Student: An aspartate sits on one of this target's helices, right beside a hydrophobic patch. The target is the pentacotripeptide-repeat region of a PRORP domain-containing protein from wheat, and the binder is a nanobody.

Target: MKAALDVLQLMKKNGVNPNVQIFNVVIHGFCCDSKVHQAMAFLTQMVGAGLSPNTVTFNPLISGHCSMGEIKIAIQLLGLMEDYGVLPDRQTYAIFIDAHCEAD

Starting nanobody: QVQLVESGGGLVQPGRSLRLSCAASGYFLILFKRAWYRQAPGKQRELVASIRIGGIINYADSVKGRFTISRDNGKNTVYLQMNSLKPEDTAVYYCNVNRKSYWGQGTQVTVSS

In silico complex, binder last:
Amino acid sequence: MKAALDVLQLMKKNGVNPNVQIFNVVIHGFCCDSKVHQAMAFLTQMVGAGLSPNTVTFNPLISGHCSMGEIKIAIQLLGLMEDYGVLPDRQTYAIFIDAHCEAD
Amino acid sequence: QVQLVESGGGLVQPGRSLRLSCAASGYFLILFKRAWYRQAPGKQRELVASIRIGGIINYADSVKGRFTISRDNGKNTVYLQMNSLKPEDTAVYYCNVNRKSYWGQGTQVTVSS
């Protein structure tokens, strides 16, 4: 995680704009560190820069919110996927199935 | 859940202006596209204007140059400034988040002599 943030800081210092792949790596890393709310801030930065999120962007965020017991927020992320024209894939749906099984 | 409240409609003479407001509550609203639609009697609901963060704004051809959409992210509020109003702008105006799911109750705009 630290290395990805260091690269982002270096890119900003040098005036290099991150692309979708760089944002996806950072978002995934924060989700793996159980910092899903910080990962959401990077989604906002990504779209504010005019970049288009994809399923690789959304799936870790949905999984992260589900892991924190924030199922209602995870469901709202499905609505946000639709708003950006991003179709949920099989992994997206598997995340919700997994979360409901764990809620028992 | 997302809740939307429109205001600012009314009866005005042709050539005048109105400003519509859409106050919203809900999660992640800054991330959603916000839109104004309108529906005149006997017609289908049509997109008037939409706005996203990142500077993406779209207008229907019939309102370009006359209407301006804007947002105040701190208040979760979207505005539609409607200038040079014409009788054909008469409709119920709806604000929208997520085209399929979240609609306001609508506010009537009537442009007549």

How do they meet?

Tutor: Every structure and outcome here is computed, with effects judged from a predicted interface and never measured. Numbering each chain sequentially, with no antibody scheme, that aspartate is the target's Asp83. The nanobody's Arg52 and the backbone of its Lys33 bond to it, while its Phe28, Leu31 and Phe32 cover the patch. We will compare each candidate with the template, the best design so far.

Student: The nanobody's Arg99, in CDR3, makes no lasting contact with the target. Is R99H better, worse or the same?

Tutor: About the same in the prediction, so the template stays. Histidine finds no steady partner either, which probably explains it.

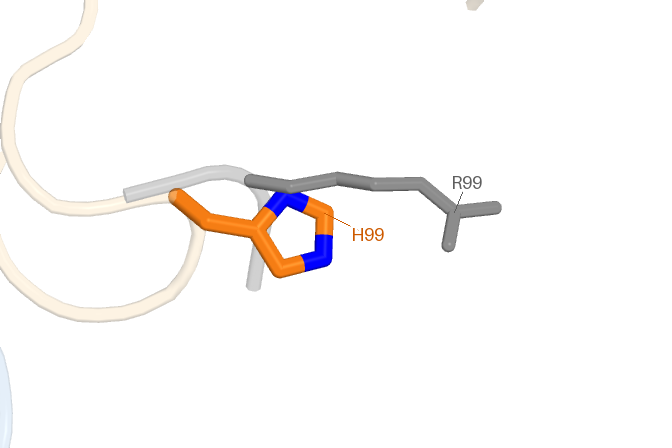
R99H, with the old side chain gray and the new one orange; target residues, blue in these close-ups, are too distant to appear here. Dashes in these pictures mark polar contacts in a single prediction; the text follows the consensus of the predictions, so the two can differ.

Student: Phe32 in CDR1 rests against the target's Gly79, Leu80 and Asp83. Does F32M sacrifice binding strength?

Tutor: Yes, predicted strength falls sharply, and the nanobody can no longer be placed reliably. Glycine leaves a shallow spot on a helix, which a broad ring probably covers better than a thin, flexible chain.

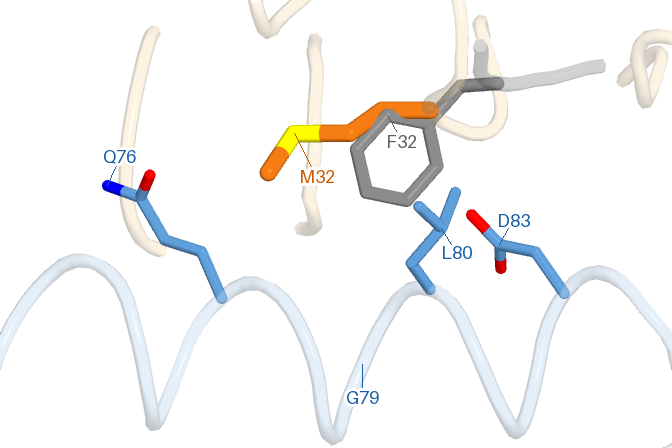
F32M beside target Gln76, Gly79, Leu80 and Asp83.

Student: Arg52 in CDR2 forms a salt bridge with target Asp83, hydrogen-bonds to its backbone and lies against it and Tyr84. Which way does R52H shift affinity?

Tutor: Downward, by prediction, and the binding position becomes uncertain. Histidine is shorter and mostly neutral, so it probably cannot replace the salt bridge.

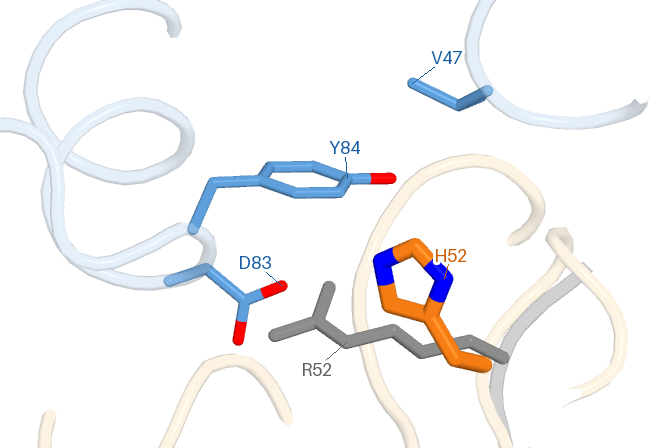
R52H, laid onto the template's pose, with target Val47, Asp83 and Tyr84.

Student: Phe28 in CDR1 contacts target Met40, Ile73, Gln76 and Leu77, while Asn98 in CDR3 grazes Gly79 and Glu82. Would F28Y with N98D be a gain or a loss?

Tutor: A large predicted loss, with no dependable arrangement of the complex. The hydroxyl may be unwelcome among hydrophobic neighbours, or the new acid may repel Glu82. This candidate cannot separate the two.

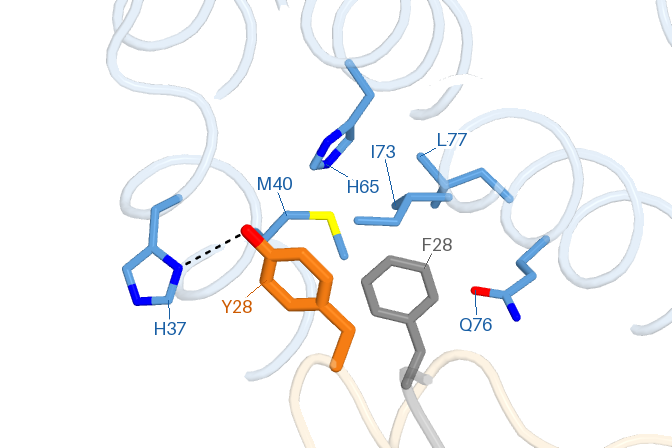
F28Y among target His37, Met40, His65, Ile73, Gln76 and Leu77.

Student: In CDR2, Ile53 leans on target Val47, and Gly54 just brushes Gly48. What is the expected effect of I53V with G54R?

Tutor: Binding is expected to diminish greatly, and the docking is unresolved. Valine may fall short of Val47, or arginine may crowd the helix, but neither swap is isolated.

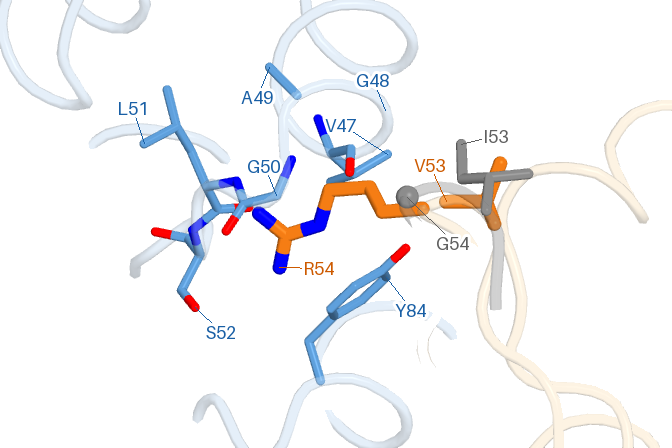
I53V and G54R, laid onto the template's pose, with target residues including Val47, Gly48 and Tyr84.

Student: Tyr27 in CDR1 lies against target Ile73. Does Y27V compromise recognition?

Tutor: Yes, modelled recognition suffers badly, leaving no trustworthy pose. Valine is hydrophobic but short, so this position may need tyrosine's reach or ring.

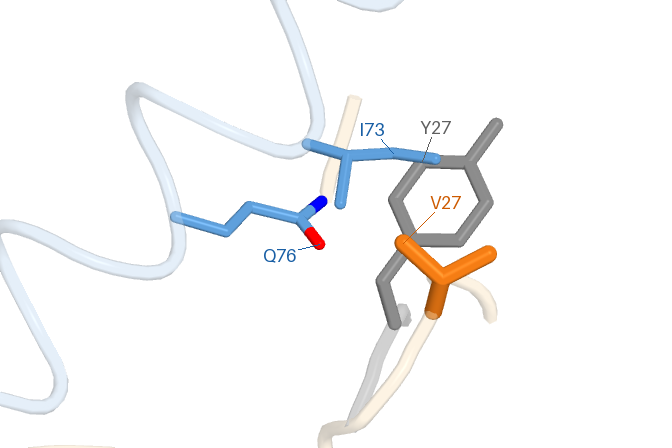
Y27V near target Ile73 and Gln76.

Student: R52K keeps a positive charge where arginine holds the side chain and backbone of target Asp83. Is it better, worse or the same?

Tutor: Far worse in the prediction, with no settled placement. Charge alone seems insufficient. Arginine's flat, branched tip can donate hydrogen bonds across a wider span than lysine's single amine.

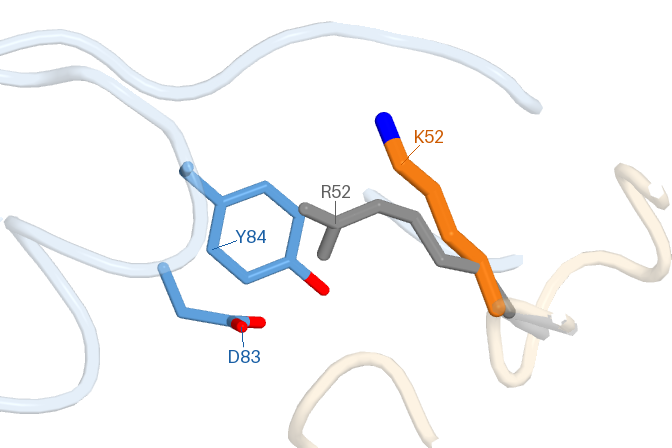
R52K, laid onto the template's pose, with target Asp83 and Tyr84.

Student: Y27L with R52Y changes the residue on target Ile73 and the one bridging to Asp83. Does the pair sacrifice strength?

Tutor: Yes, a great deal of predicted strength, and the complex is poorly defined. Losing the ring at 27 or the charge at 52 could each be responsible.

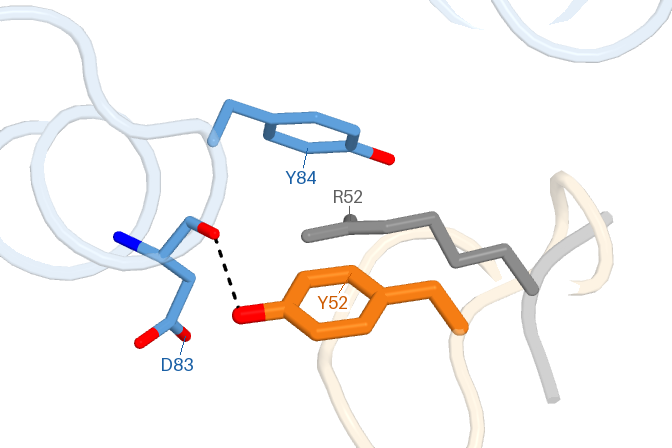
R52Y beside target Asp83 and Tyr84.

Student: Ile53 makes a hydrophobic contact with target Val47. In which direction does I53N move affinity?

Tutor: Predicted affinity drops steeply, and no clear binding mode emerges. Asparagine is similar in size but polar, and valine's side chain offers it no hydrogen bond, so the position probably needs something nonpolar.

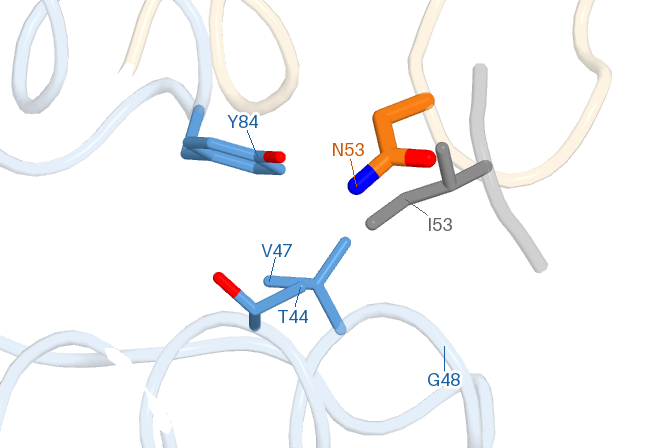
I53N with target Thr44, Val47, Gly48 and Tyr84.

Student: Asn98 only skims target Gly79 and Glu82. Would N98G be a gain or a loss?

Tutor: A predicted gain, and this candidate becomes the template. Gly98 lightly touches Asp83, and the nanobody's Tyr27 gains a backbone hydrogen bond to target Gln76. Removing the side chain, or freeing the backbone, may let the loops settle better against the helix.

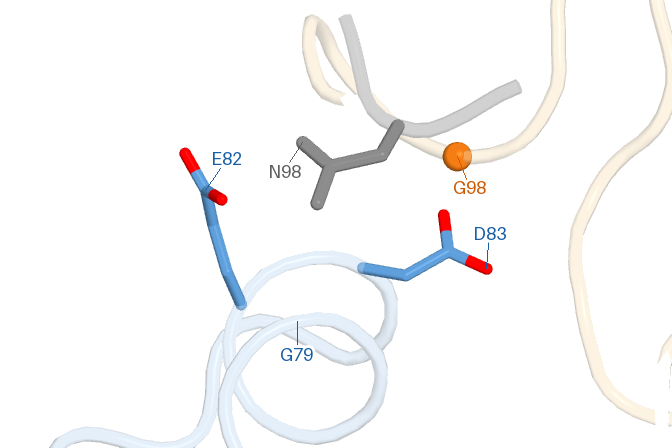
N98G near target Gly79, Glu82 and Asp83.

Student: Tyr27 now contacts target Ile73 and Gln76, and Arg52 still bonds to Asp83. What should I expect from Y27H with R52I?

Tutor: Expect much weaker binding, with no reliable pose. Isoleucine's side chain cannot make arginine's polar bonds, which is a plausible cause, though the smaller, more polar ring at 27 may contribute.

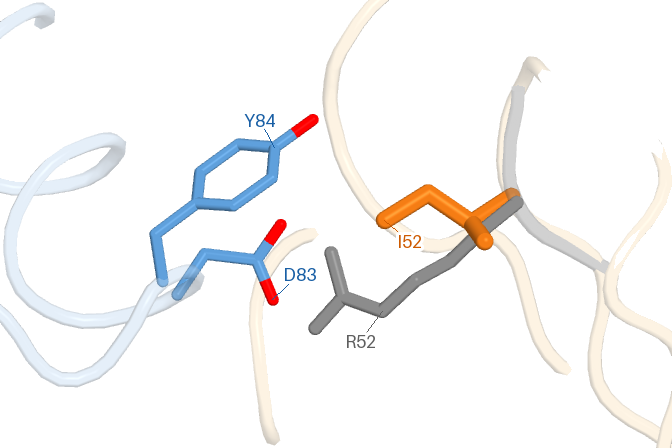
R52I, laid onto the template's pose, with target Asp83 and Tyr84.

Student: In this template, Phe32 covers target Gln76, Gly79, Leu80 and Asp83. Does F32W compromise recognition?

Tutor: No, predicted recognition improves, and F32W joins N98G in the template. Trp32 sits over Gly79, Leu80 and Asp83. Nearby, the nanobody's Tyr27 trades its backbone bond to Gln76 for a hydrogen bond to target His65, and Phe28 leaves target Ile73. Taken with methionine's result, this suggests that a broad aromatic face suits the spot, although the rearrangement may also help.

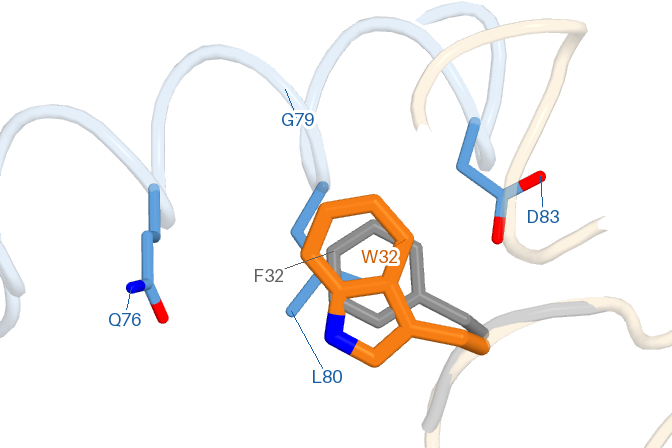
F32W beside target Gln76, Gly79, Leu80 and Asp83.

Student: Ile53 now touches target Val47 and Gly48. Arg99 has come to rest on Asp83, hydrogen-bonding to the backbones of Glu82 and Asp83. Is I53M with R99H better, worse or the same?

Tutor: Better, as computed, and both swaps enter the template. Met53 keeps Val47 and Gly48 and reaches Thr44. His99 lies against Glu82 with a backbone hydrogen bond to Asp83, and the nanobody's Leu31 regains contact with Val47. Methionine's longer nonpolar chain may explain the gain, but R99H was neutral only in an earlier setting, so neither swap can claim the credit.

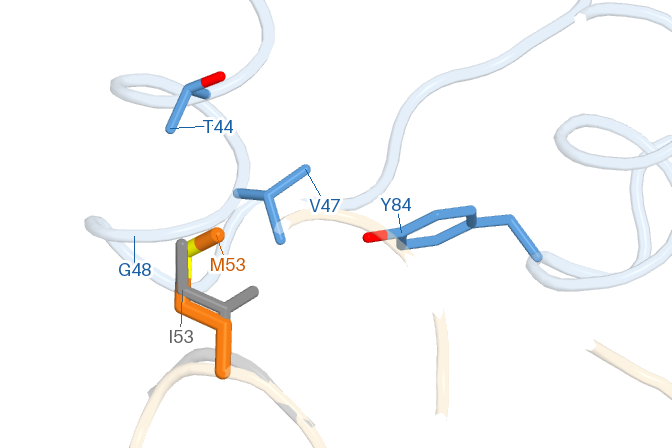
I53M with target Thr44, Val47, Gly48 and Tyr84.

Student: Arg52 retains its salt bridge and hydrogen bond to target Asp83. Does R52K sacrifice strength on this template?

Tutor: Yes, the predicted loss is again large. Lys52 makes no lasting contact with the target, so the changes elsewhere apparently cannot make up for arginine's reach and geometry.

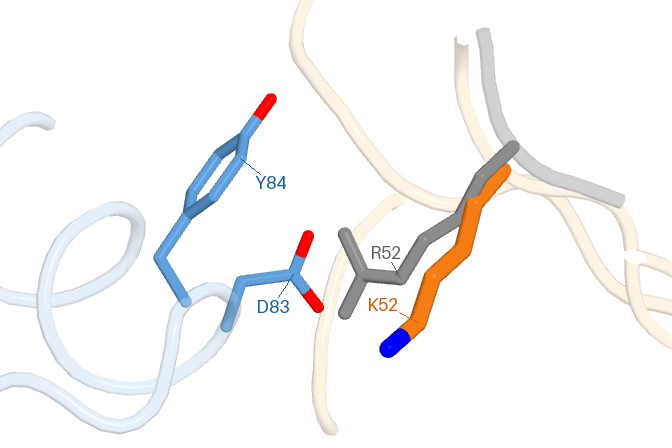
R52K near target Asp83 and Tyr84.

Student: Gly54 currently has no stable contact with the target. Which way does G54V shift affinity?

Tutor: Neither way; predicted affinity is about unchanged, and the template keeps glycine. Val54 does meet target Gly48, but that contact seems to add little.

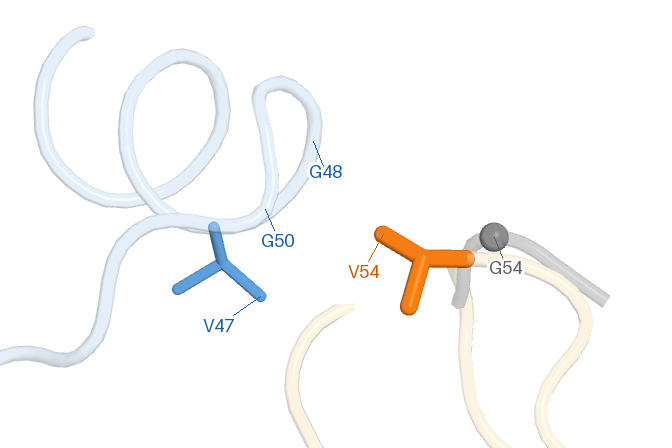
G54V beside target Val47, Gly48 and Gly50.

Student: Arg34 in CDR1, like Gly54, lacks a consistent partner on the target. Would R34M with G54V be a gain or a loss?

Tutor: A large computed loss, with the nanobody's position left in doubt. Since G54V alone is tolerated, suspicion falls on R34M or on the combination.

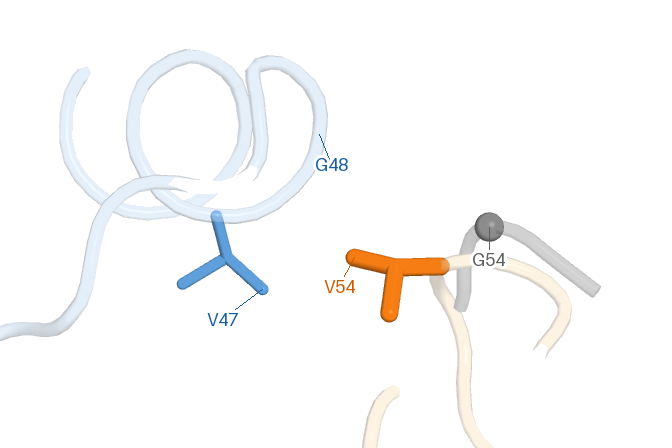
G54V, laid onto the template's pose, with target Val47 and Gly48.

Student: R52T puts threonine where arginine bonds to both the side chain and the backbone of target Asp83. What is its expected effect?

Tutor: It is expected to diminish binding greatly, and the nanobody finds no definite seat. Threonine can hydrogen-bond, but it is short and uncharged, so like the other replacements here it probably cannot reproduce arginine's grip.

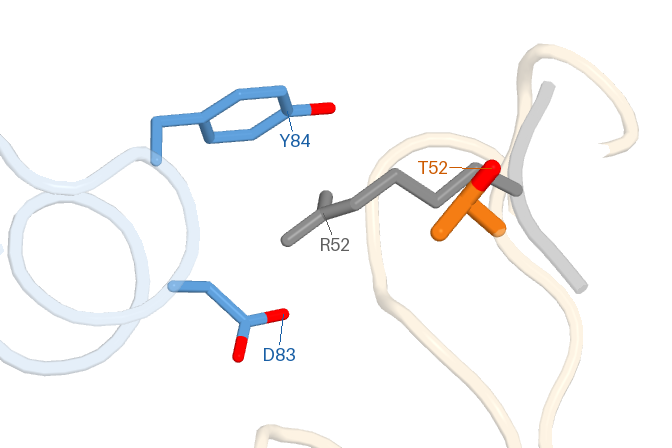
R52T near target Asp83 and Tyr84.

Student: Arg34 has no steady hold on the target. Does R34M alone compromise recognition?

Tutor: Yes, predicted recognition is compromised, though less than with G54V alongside, and the template stays. Met34 makes no lasting contact either, and the nanobody's Met53 loses target Thr44. The contacts at 34 do not explain this; arginine may support the neighbouring loops.

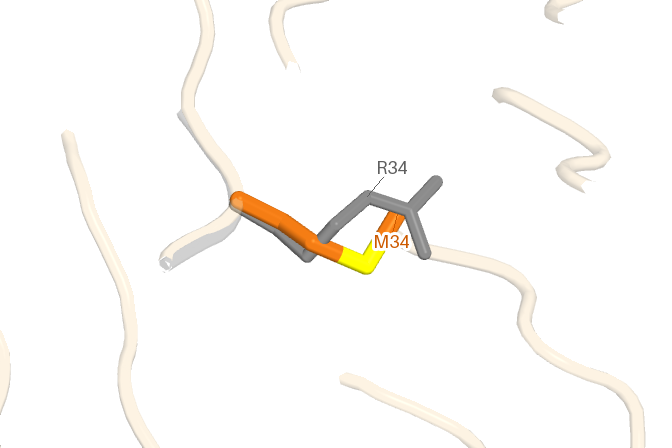
R34M, with no target residue close enough to be drawn.

Student: Which design comes out best?

Tutor: The template carrying F32W, I53M, N98G and R99H. It is predicted to bind far better than the starting nanobody, though confidence in its modelled interface is only moderate.

Final nanobody: QVQLVESGGGLVQPGRSLRLSCAASGYFLILWKRAWYRQAPGKQRELVASIRMGGIINYADSVKGRFTISRDNGKNTVYLQMNSLKPEDTAVYYCNVGHKSYWGQGTQVTVSS

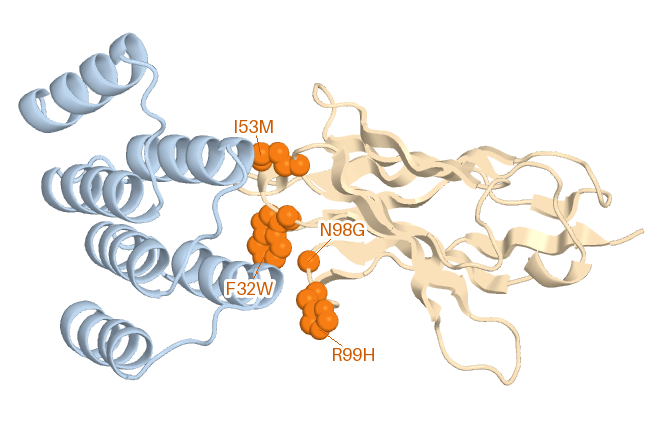
The whole final complex, with the target pale blue, the nanobody pale orange and the side chains that differ from the start as orange spheres.

Student: So what does this target want from a binder?

Tutor: The predictions favor a polar grip on target Asp83, with hydrophobic cover beside it. The nanobody's Arg52 supplies the salt bridge, and the backbones of its Lys33 and His99 add hydrogen bonds. For the cover, they favor a broad aromatic at 32 over target Gly79 and Leu80, with tryptophan the best of those tried, and a sizeable nonpolar chain at 53 against target Val47. The best design also keeps Tyr27 on target His65 and Ile73, Phe28 on target Met40, and Leu31 among target Leu43, Thr44, Val47 and Leu80. At the edge, glycine is preferred at 98, and arginine at 34 despite its lack of a steady contact.

They argue against replacing Arg52, even with lysine, and against methionine at 32, valine at 27 or a polar residue such as asparagine at 53. F28Y with N98D and I53V with G54R are also strongly disfavored, though the evidence covers those swaps only as pairs.